Mutations in a minibinder against an alphaproteobacterial response regulator

The target is a response regulator from Alphaproteobacteria, or possibly one domain of it.

Target sequence: MTRIGGITEDLTQEEVNQVYIVSTTAAEVRRLAGLVRSIGHRAQIFDSASTFLDVATVLAPGCVLVDLRRRRKEGLSILRELRARSIPLPTVALDAPTTDAMTGVAAMKAGATDYVIAKDEASLRTLLAKTLAECHAMVRLTTRDENADARVARLTPREREVLVGLLGGGTNKSIGQKLGISPRTVELHRAQVMNRLNAGSLTELLQIALAAGITPSGAH

Starting binder sequence: SDDDEREERRRRLEREMQRLLFEMLEIRDELGETGNPVRVFRLNRQFRRAARQFLEVEEEQEEDEEAQ

Modelled complex:
Amino acid sequence: MTRIGGITEDLTQEEVNQVYIVSTTAAEVRRLAGLVRSIGHRAQIFDSASTFLDVATVLAPGCVLVDLRRRRKEGLSILRELRARSIPLPTVALDAPTTDAMTGVAAMKAGATDYVIAKDEASLRTLLAKTLAECHAMVRLTTRDENADARVARLTPREREVLVGLLGGGTNKSIGQKLGISPRTVELHRAQVMNRLNAGSLTELLQIALAAGITPSGAH
Amino acid sequence: SDDDEREERRRRLEREMQRLLFEMLEIRDELGETGNPVRVFRLNRQFRRAARQFLEVEEEQEEDEEAQ
Repeated sequence: MTRIGGITEDLTQEEVNQVYIVSTTAAEVRRLAGLVRSIGHRAQIFDSASTFLDVATVLAPGCVLVDLRRRRKEGLSILRELRARSIPLPTVALDAPTTDAMTGVAAMKAGATDYVIAKDEASLRTLLAKTLAECHAMVRLTTRDENADARVARLTPREREVLVGLLGGGTNKSIGQKLGISPRTVELHRAQVMNRLNAGSLTELLQIALAAGITPSGAH
Repeated sequence: SDDDEREERRRRLEREMQRLLFEMLEIRDELGETGNPVRVFRLNRQFRRAARQFLEVEEEQEEDEEAQ
């Protein structure tokens, strides 16, 4: 048995472990939900694509498991709709073995985040355990990035300029020279940035800024 | 030419994906019992990687055709 991811998070267990199961038959959905629960995730079942898509934008962070083995056209439609609507739920497409490699390429082209070919029940359990752990790790990282964006969005333009200077390694004096303000004024803005971002240290401040995509010179 | 090299790369990737599918289907028969789930997982990841590269080749071709 391989280790399930080692990431520790302060997200609630329900949010971290949520798996939304879509596009399967009534009999298979019970097997998949049982399997997903047996490996430690919460499973929520949707009877149809339309039911799922009606609420997709308000679902808690989680992974979507789309079963292509039985209702392939419906499953591909769900993938395309999630992509077209820019819904930030990573998707795992589950497919049956095939002799045509282009079958799997089609699922990835439709928008699947991950693609799994299940040979048998034993391999399915191991594949889902590893793939869903990776998917939930992605969910955790994405959620943290959104928090950083929201925190940084509250900065004033001047506070943002001071933050950029700090990322570039600037002192209060050098930042003040660039911005046409005194080093004392830079220090006041720096303190306000620390407070608005709830950062307890310069290191933490810079980590938040980097997670929000702020760079010292406009490099991408 | 660059077009010939791109087409050869596409064909190599398609053959690699096809080989991975066949290998995955035959694991159980080789051992006579249940297959090795860890090996099936590794083959799945190799297939996924090849498929992403294949899609990258298709996107490059579309971009070049649109630029002309």

All structures and outcomes here are computed predictions, not measurements.

The model says that L21T, R45H and L55Q together weaken the interface. In the starting binder, Leu21 rests against target Thr98, Asp100 and Ala101, Arg45 pairs with target Glu134, and Leu55 covers target Val105, Met108 and Lys109. The mutant cannot be placed reliably, plausibly because it gives up both hydrophobic surface and charge.

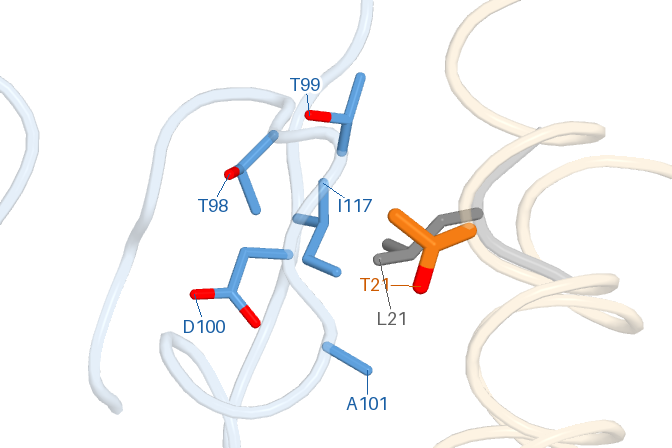
L21T near target Thr98, Asp100 and Ala101, with the old side chain gray, the new one orange and target residues blue. Each close-up shows one of several predicted models, with close polar atoms joined by dashes; the text counts only contacts that most of the models share.

For N44H with L55I, the model output is greatly improved binding. On the binder's second helix, His44 keeps the hydrogen bond Asn44 made to the target's Ile117 backbone and its contact with Leu127, while also nestling against Val116 and Ile117. Ile55 covers the same patch as Leu55, and binder Leu21 and Leu25 now reach target Ile117. The ring probably fills this site better, although neither mutation is tested alone. This mutant becomes the parent sequence.

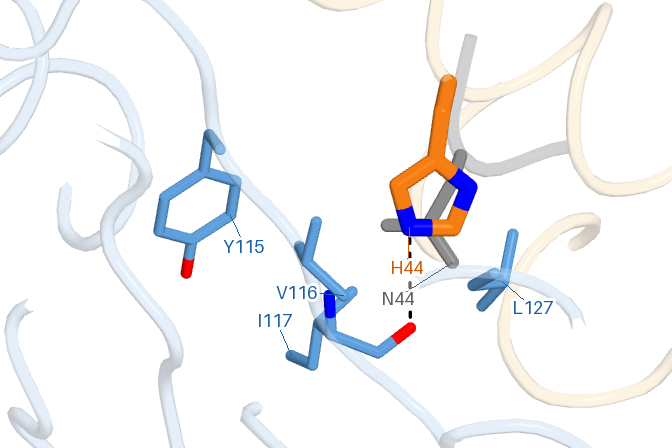
N44H among target Tyr115, Val116, Ile117 and Leu127.

R48K and E58D are predicted to render the binder far less sticky. Binder Lys48 retains the salt bridge to target Asp114, but loses arginine's contacts with Met108 and Glu134 and sits near the like-charged Lys130. Binder Asp58 still pairs with target Lys109, while His44 shifts its hydrogen bonding from target Ile117 to Asp114 and Tyr115. Which change matters most is unresolved.

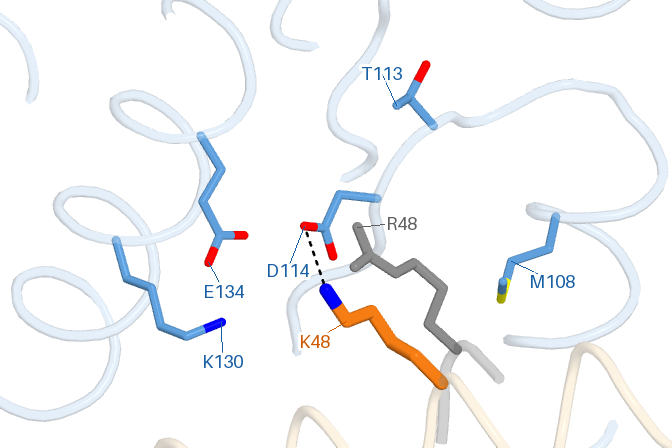
R48K near target Met108, Asp114, Lys130 and Glu134.

With F47L, R48K and E62D, predicted binding worsens sharply, leaving no dependable complex. In the parent sequence, Phe47 lies against target Ala101, Gly104 and Tyr115, whereas Glu62 only grazes target Lys109. Alanine and glycine leave room for a broad ring, which leucine may replace poorly, but the mutation at 48 confounds this reading.

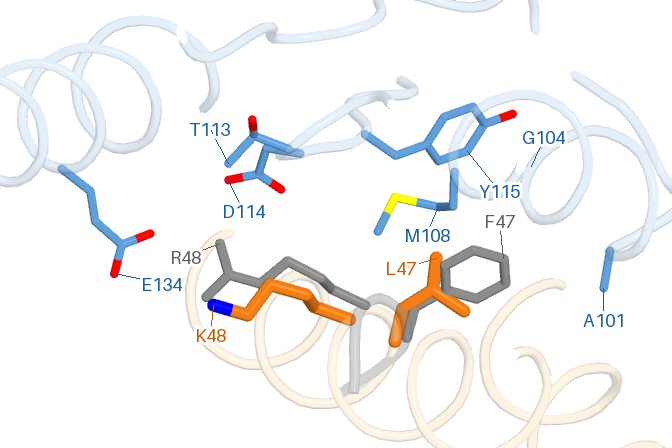
F47L and R48K near target Ala101, Gly104, Asp114 and Tyr115.

As a result of R28V and F47L, much predicted affinity is lost, and the binding mode is uncertain. Arg28, on the binder's first helix, has no persistent target contact, so removal of the Phe47 ring is the likelier cause.

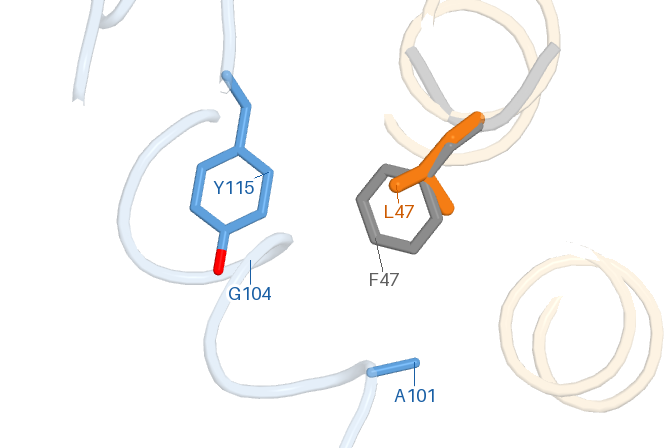
F47L beside target Ala101, Gly104 and Tyr115.

According to the model, L25R, H44L and F47M greatly weaken the interface, and no reliable arrangement emerges. Arginine brings charge to where binder Leu25 meets the nonpolar target residues Pro97 and Ile117. Leu44 cannot form histidine's side-chain hydrogen bond, and Met47 lacks a ring. Any of these could contribute.

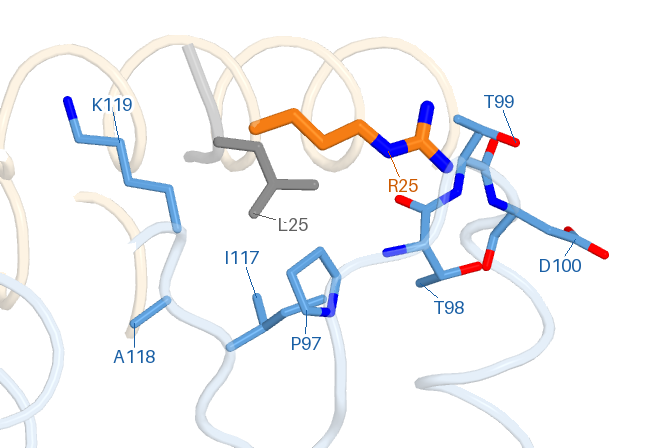
L25R near target Pro97, Thr98 and Ile117.

The output for V38I, V40I and I55V is severely impaired binding, without a trustworthy structure. In the parent sequence, Val38 brushes target Lys130, Val40 touches Leu127, and Ile55 spans Val105, Met108 and Lys109. Each mutation adds or removes just one carbon, which may indicate a close fit, but the contacts do not explain the size of the loss.

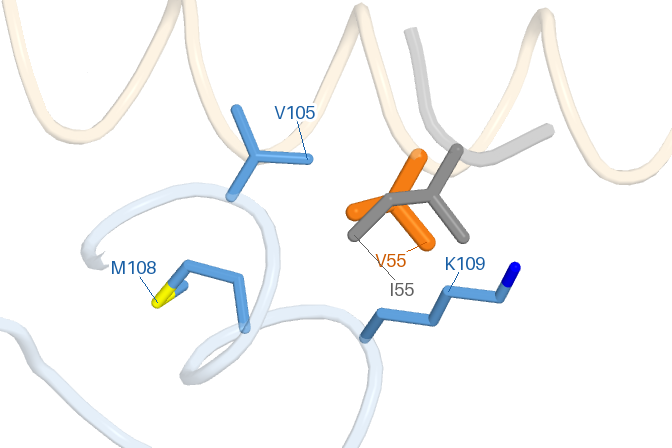
I55V beside target Val105, Met108 and Lys109.

H44K, F47V and R48D make the binder much less sticky in the prediction, with its position unresolved. They remove the His44 and Phe47 rings and reverse the charge at 48. Binder Asp48 would be expected to repel target Asp114 and Glu134, the former partners of Arg48.

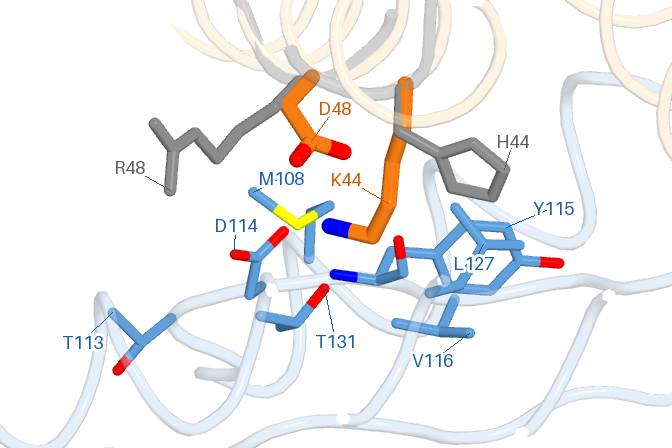
H44K and R48D near target Asp114, Tyr115, Val116 and Leu127.

For M24I with I55G, computed binding worsens greatly, and the model settles on no clear complex. Binder Met24 only skims target Ile117. Gly55 seems the costlier change, since it leaves no side chain to cover target Val105 and Met108 and tends to destabilize a helix.

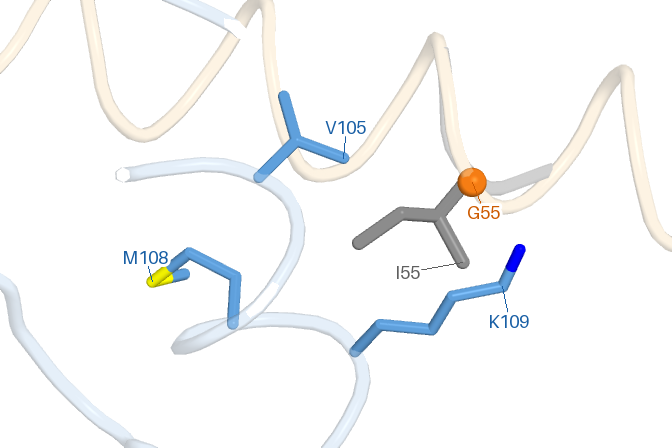
I55G beside target Val105, Met108 and Lys109.

Following R28M and D64A, predicted affinity is gained. Unlike Arg28, binder Met28 lies along target Ile117, Ala118 and Lys119, and its neighbor Asp29 forms a salt bridge with Lys119, although Leu21 leaves Ile117. Position 64 has no lasting target contact before or after. The likely explanation is that flexible, uncharged methionine suits this loop. The mutant becomes the parent sequence.

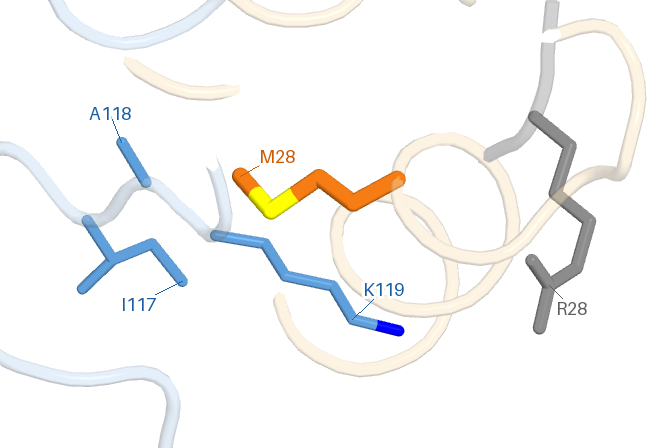
R28M beside target Ile117, Ala118 and Lys119.

The model says that L21H and D29Y leave interface strength about the same, although the binder shifts. His21 moves from the target's Thr98–Ala101 stretch to Met102, and Tyr29 gives up the Lys119 salt bridge. Binder Glu14, Met17 and Gln18 lose contacts, while Met24, Met28 and Leu31 reach target Val105, Ala101 and Ile117, respectively. These exchanges appear to balance, and the parent sequence is retained.

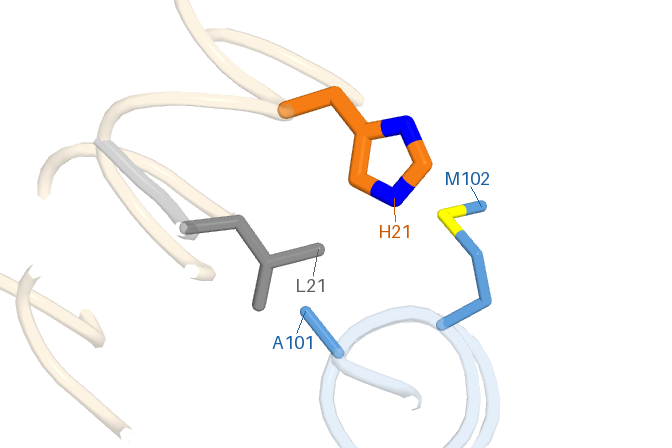
L21H near target Ala101 and Met102.

For P37T with E58A, the model returns strongly impaired binding and no credible placement. Binder Pro37 rests on target Thr126 and may help set the start of the second helix. Ala58 cannot keep the salt bridge from Glu58 to target Lys109. The two effects cannot be separated.

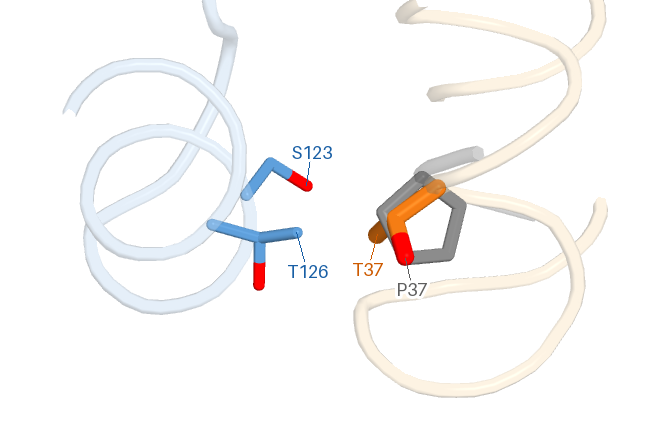
P37T near target Ser123 and Thr126.

H44F and F54L are expected to leave the binder far less sticky, with no well-defined complex. Phe44 keeps a ring but lacks the polar atoms with which histidine can bond to the target's backbone. Leu54 offers less surface than Phe54 to target Met102 and Val105. Either loss could matter.

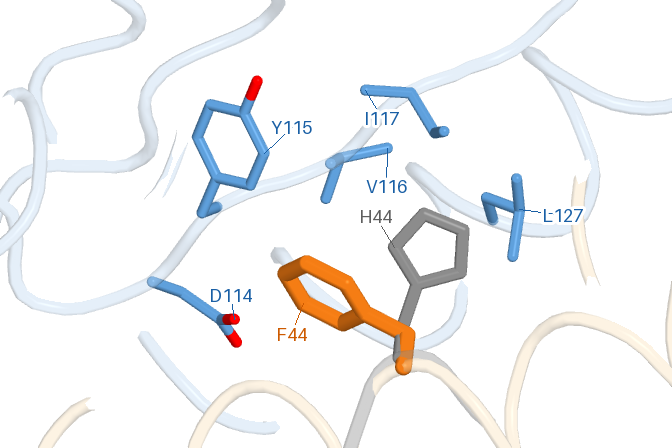
H44F among target Tyr115, Val116, Ile117 and Leu127.

With P37L, V40L and H44N, modelled binding worsens considerably. Binder Leu37 reaches target Ala122 and Ser123 as well as Thr126, and Leu40 still touches Leu127. Asn44 hydrogen-bonds to the target's Tyr115 backbone but loses histidine's contacts with Val116, Ile117 and Leu127. This suggests that a hydrogen bond alone is insufficient at 44, although the leucines may also contribute.

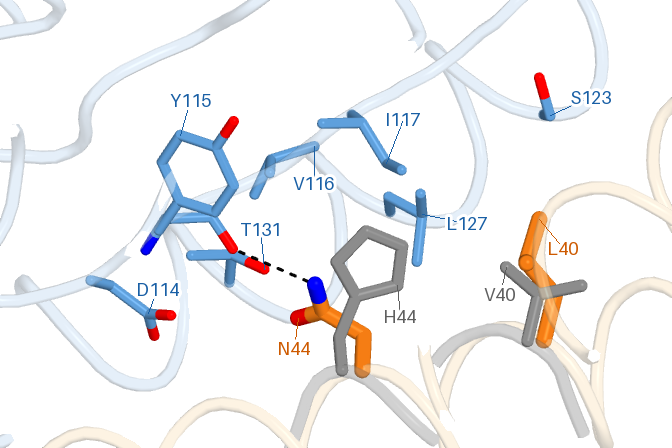
H44N and V40L near target Tyr115, Val116, Ile117 and Leu127.

As a result of E14V and F47I, predicted affinity falls steeply, and the binder has no reliable position. Binder Glu14 touches target Met102, a reasonable partner for valine. Suspicion therefore falls on Ile47, whose branched side chain may fit poorly against target Ala101, Gly104 and Tyr115.

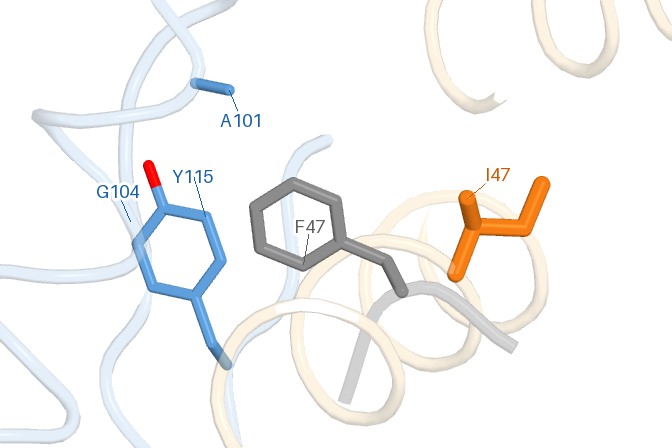
F47I beside target Ala101, Gly104 and Tyr115.

The model indicates that E33L and F47L weaken the interface greatly, with no convincing complex. Glu33, in the binder's connecting loop, has only marginal contact with target Asp120. Loss of the Phe47 ring is again the more probable cause.

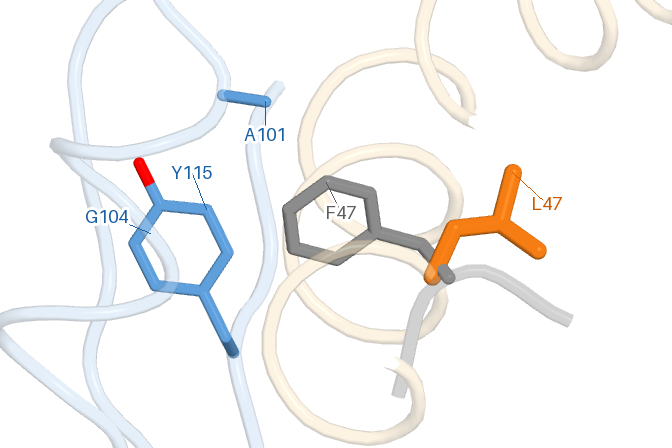
F47L near target Ala101, Gly104 and Tyr115.

The output for R10K, E14L and R48K is improved predicted binding. Binder position 10 stays clear of the target, and Leu14 gives target Met102 a nonpolar partner in place of glutamate. Lys48 keeps the salt bridge to target Asp114, loses Glu134 and approaches Lys130. Binder Met17 gains target Ala101, and Leu25 gains Thr98 and a backbone hydrogen bond to Lys119, while Gln18 loses its hydrogen bonds and Leu21 leaves Thr98. Leu14 plausibly drives the gain, but is not isolated. Lysine at 48, also present in two much poorer mutants, is evidently tolerated here, and all three mutations are kept.

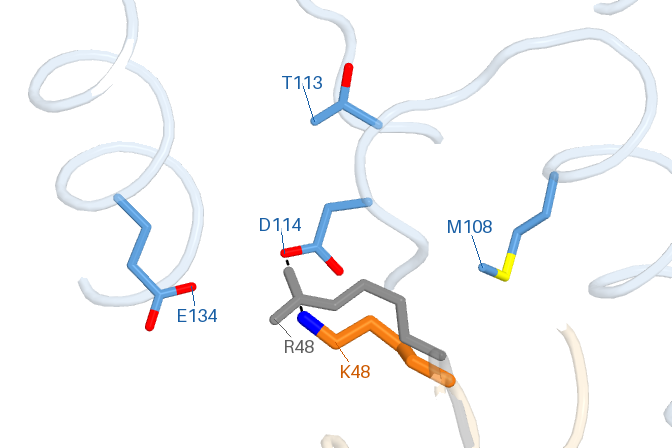
R48K near target Met108, Asp114 and Glu134.

This mutant is the best design overall, with a confidently modelled interface and far better predicted binding than the start. It carries R10K, E14L, R28M, N44H, R48K, L55I and D64A.

Final binder sequence: SDDDEREERKRRLLREMQRLLFEMLEIMDELGETGNPVRVFRLHRQFKRAARQFIEVEEEQEEAEEAQ

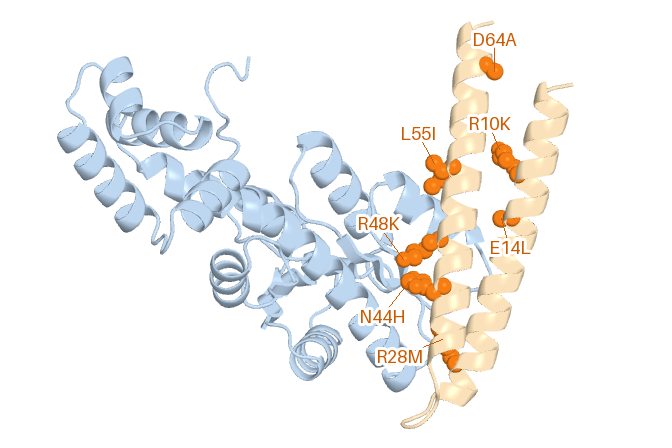
The final complex, with the target pale blue, the binder pale orange and side chains that differ from the start as orange spheres.

The predictions favor broad hydrophobic coverage of this target. On the binder's first helix, Leu14, Met17, Leu21, Phe22, Leu25 and Met28 cover target Pro97 to Val105 and the loop around Ile117. On the second, Pro37, Val40 and Phe41 meet target Thr126 and Leu127, while Phe54 and a bulky aliphatic residue at 55, such as isoleucine, cover Met102, Val105 and Met108.

At the center, the predictions favor phenylalanine at binder position 47, against target Ala101 and Tyr115, and histidine at 44, which combines a ring with hydrogen bonding, in the final design to target Asp114 and the Tyr115 backbone. They also favor a positive residue at 48 facing target Asp114, with acidic residues at 58 and, less critically, 29 facing target Lys109 and Lys119.

Mutants that replace Phe47, His44 or Pro37, put a small or polar residue at 55, or make 48 acidic all have poorer predicted binding, so these changes are best avoided. Because every mutant combines mutations, each preference remains an inference, with Phe47 and His44 the most consistently supported.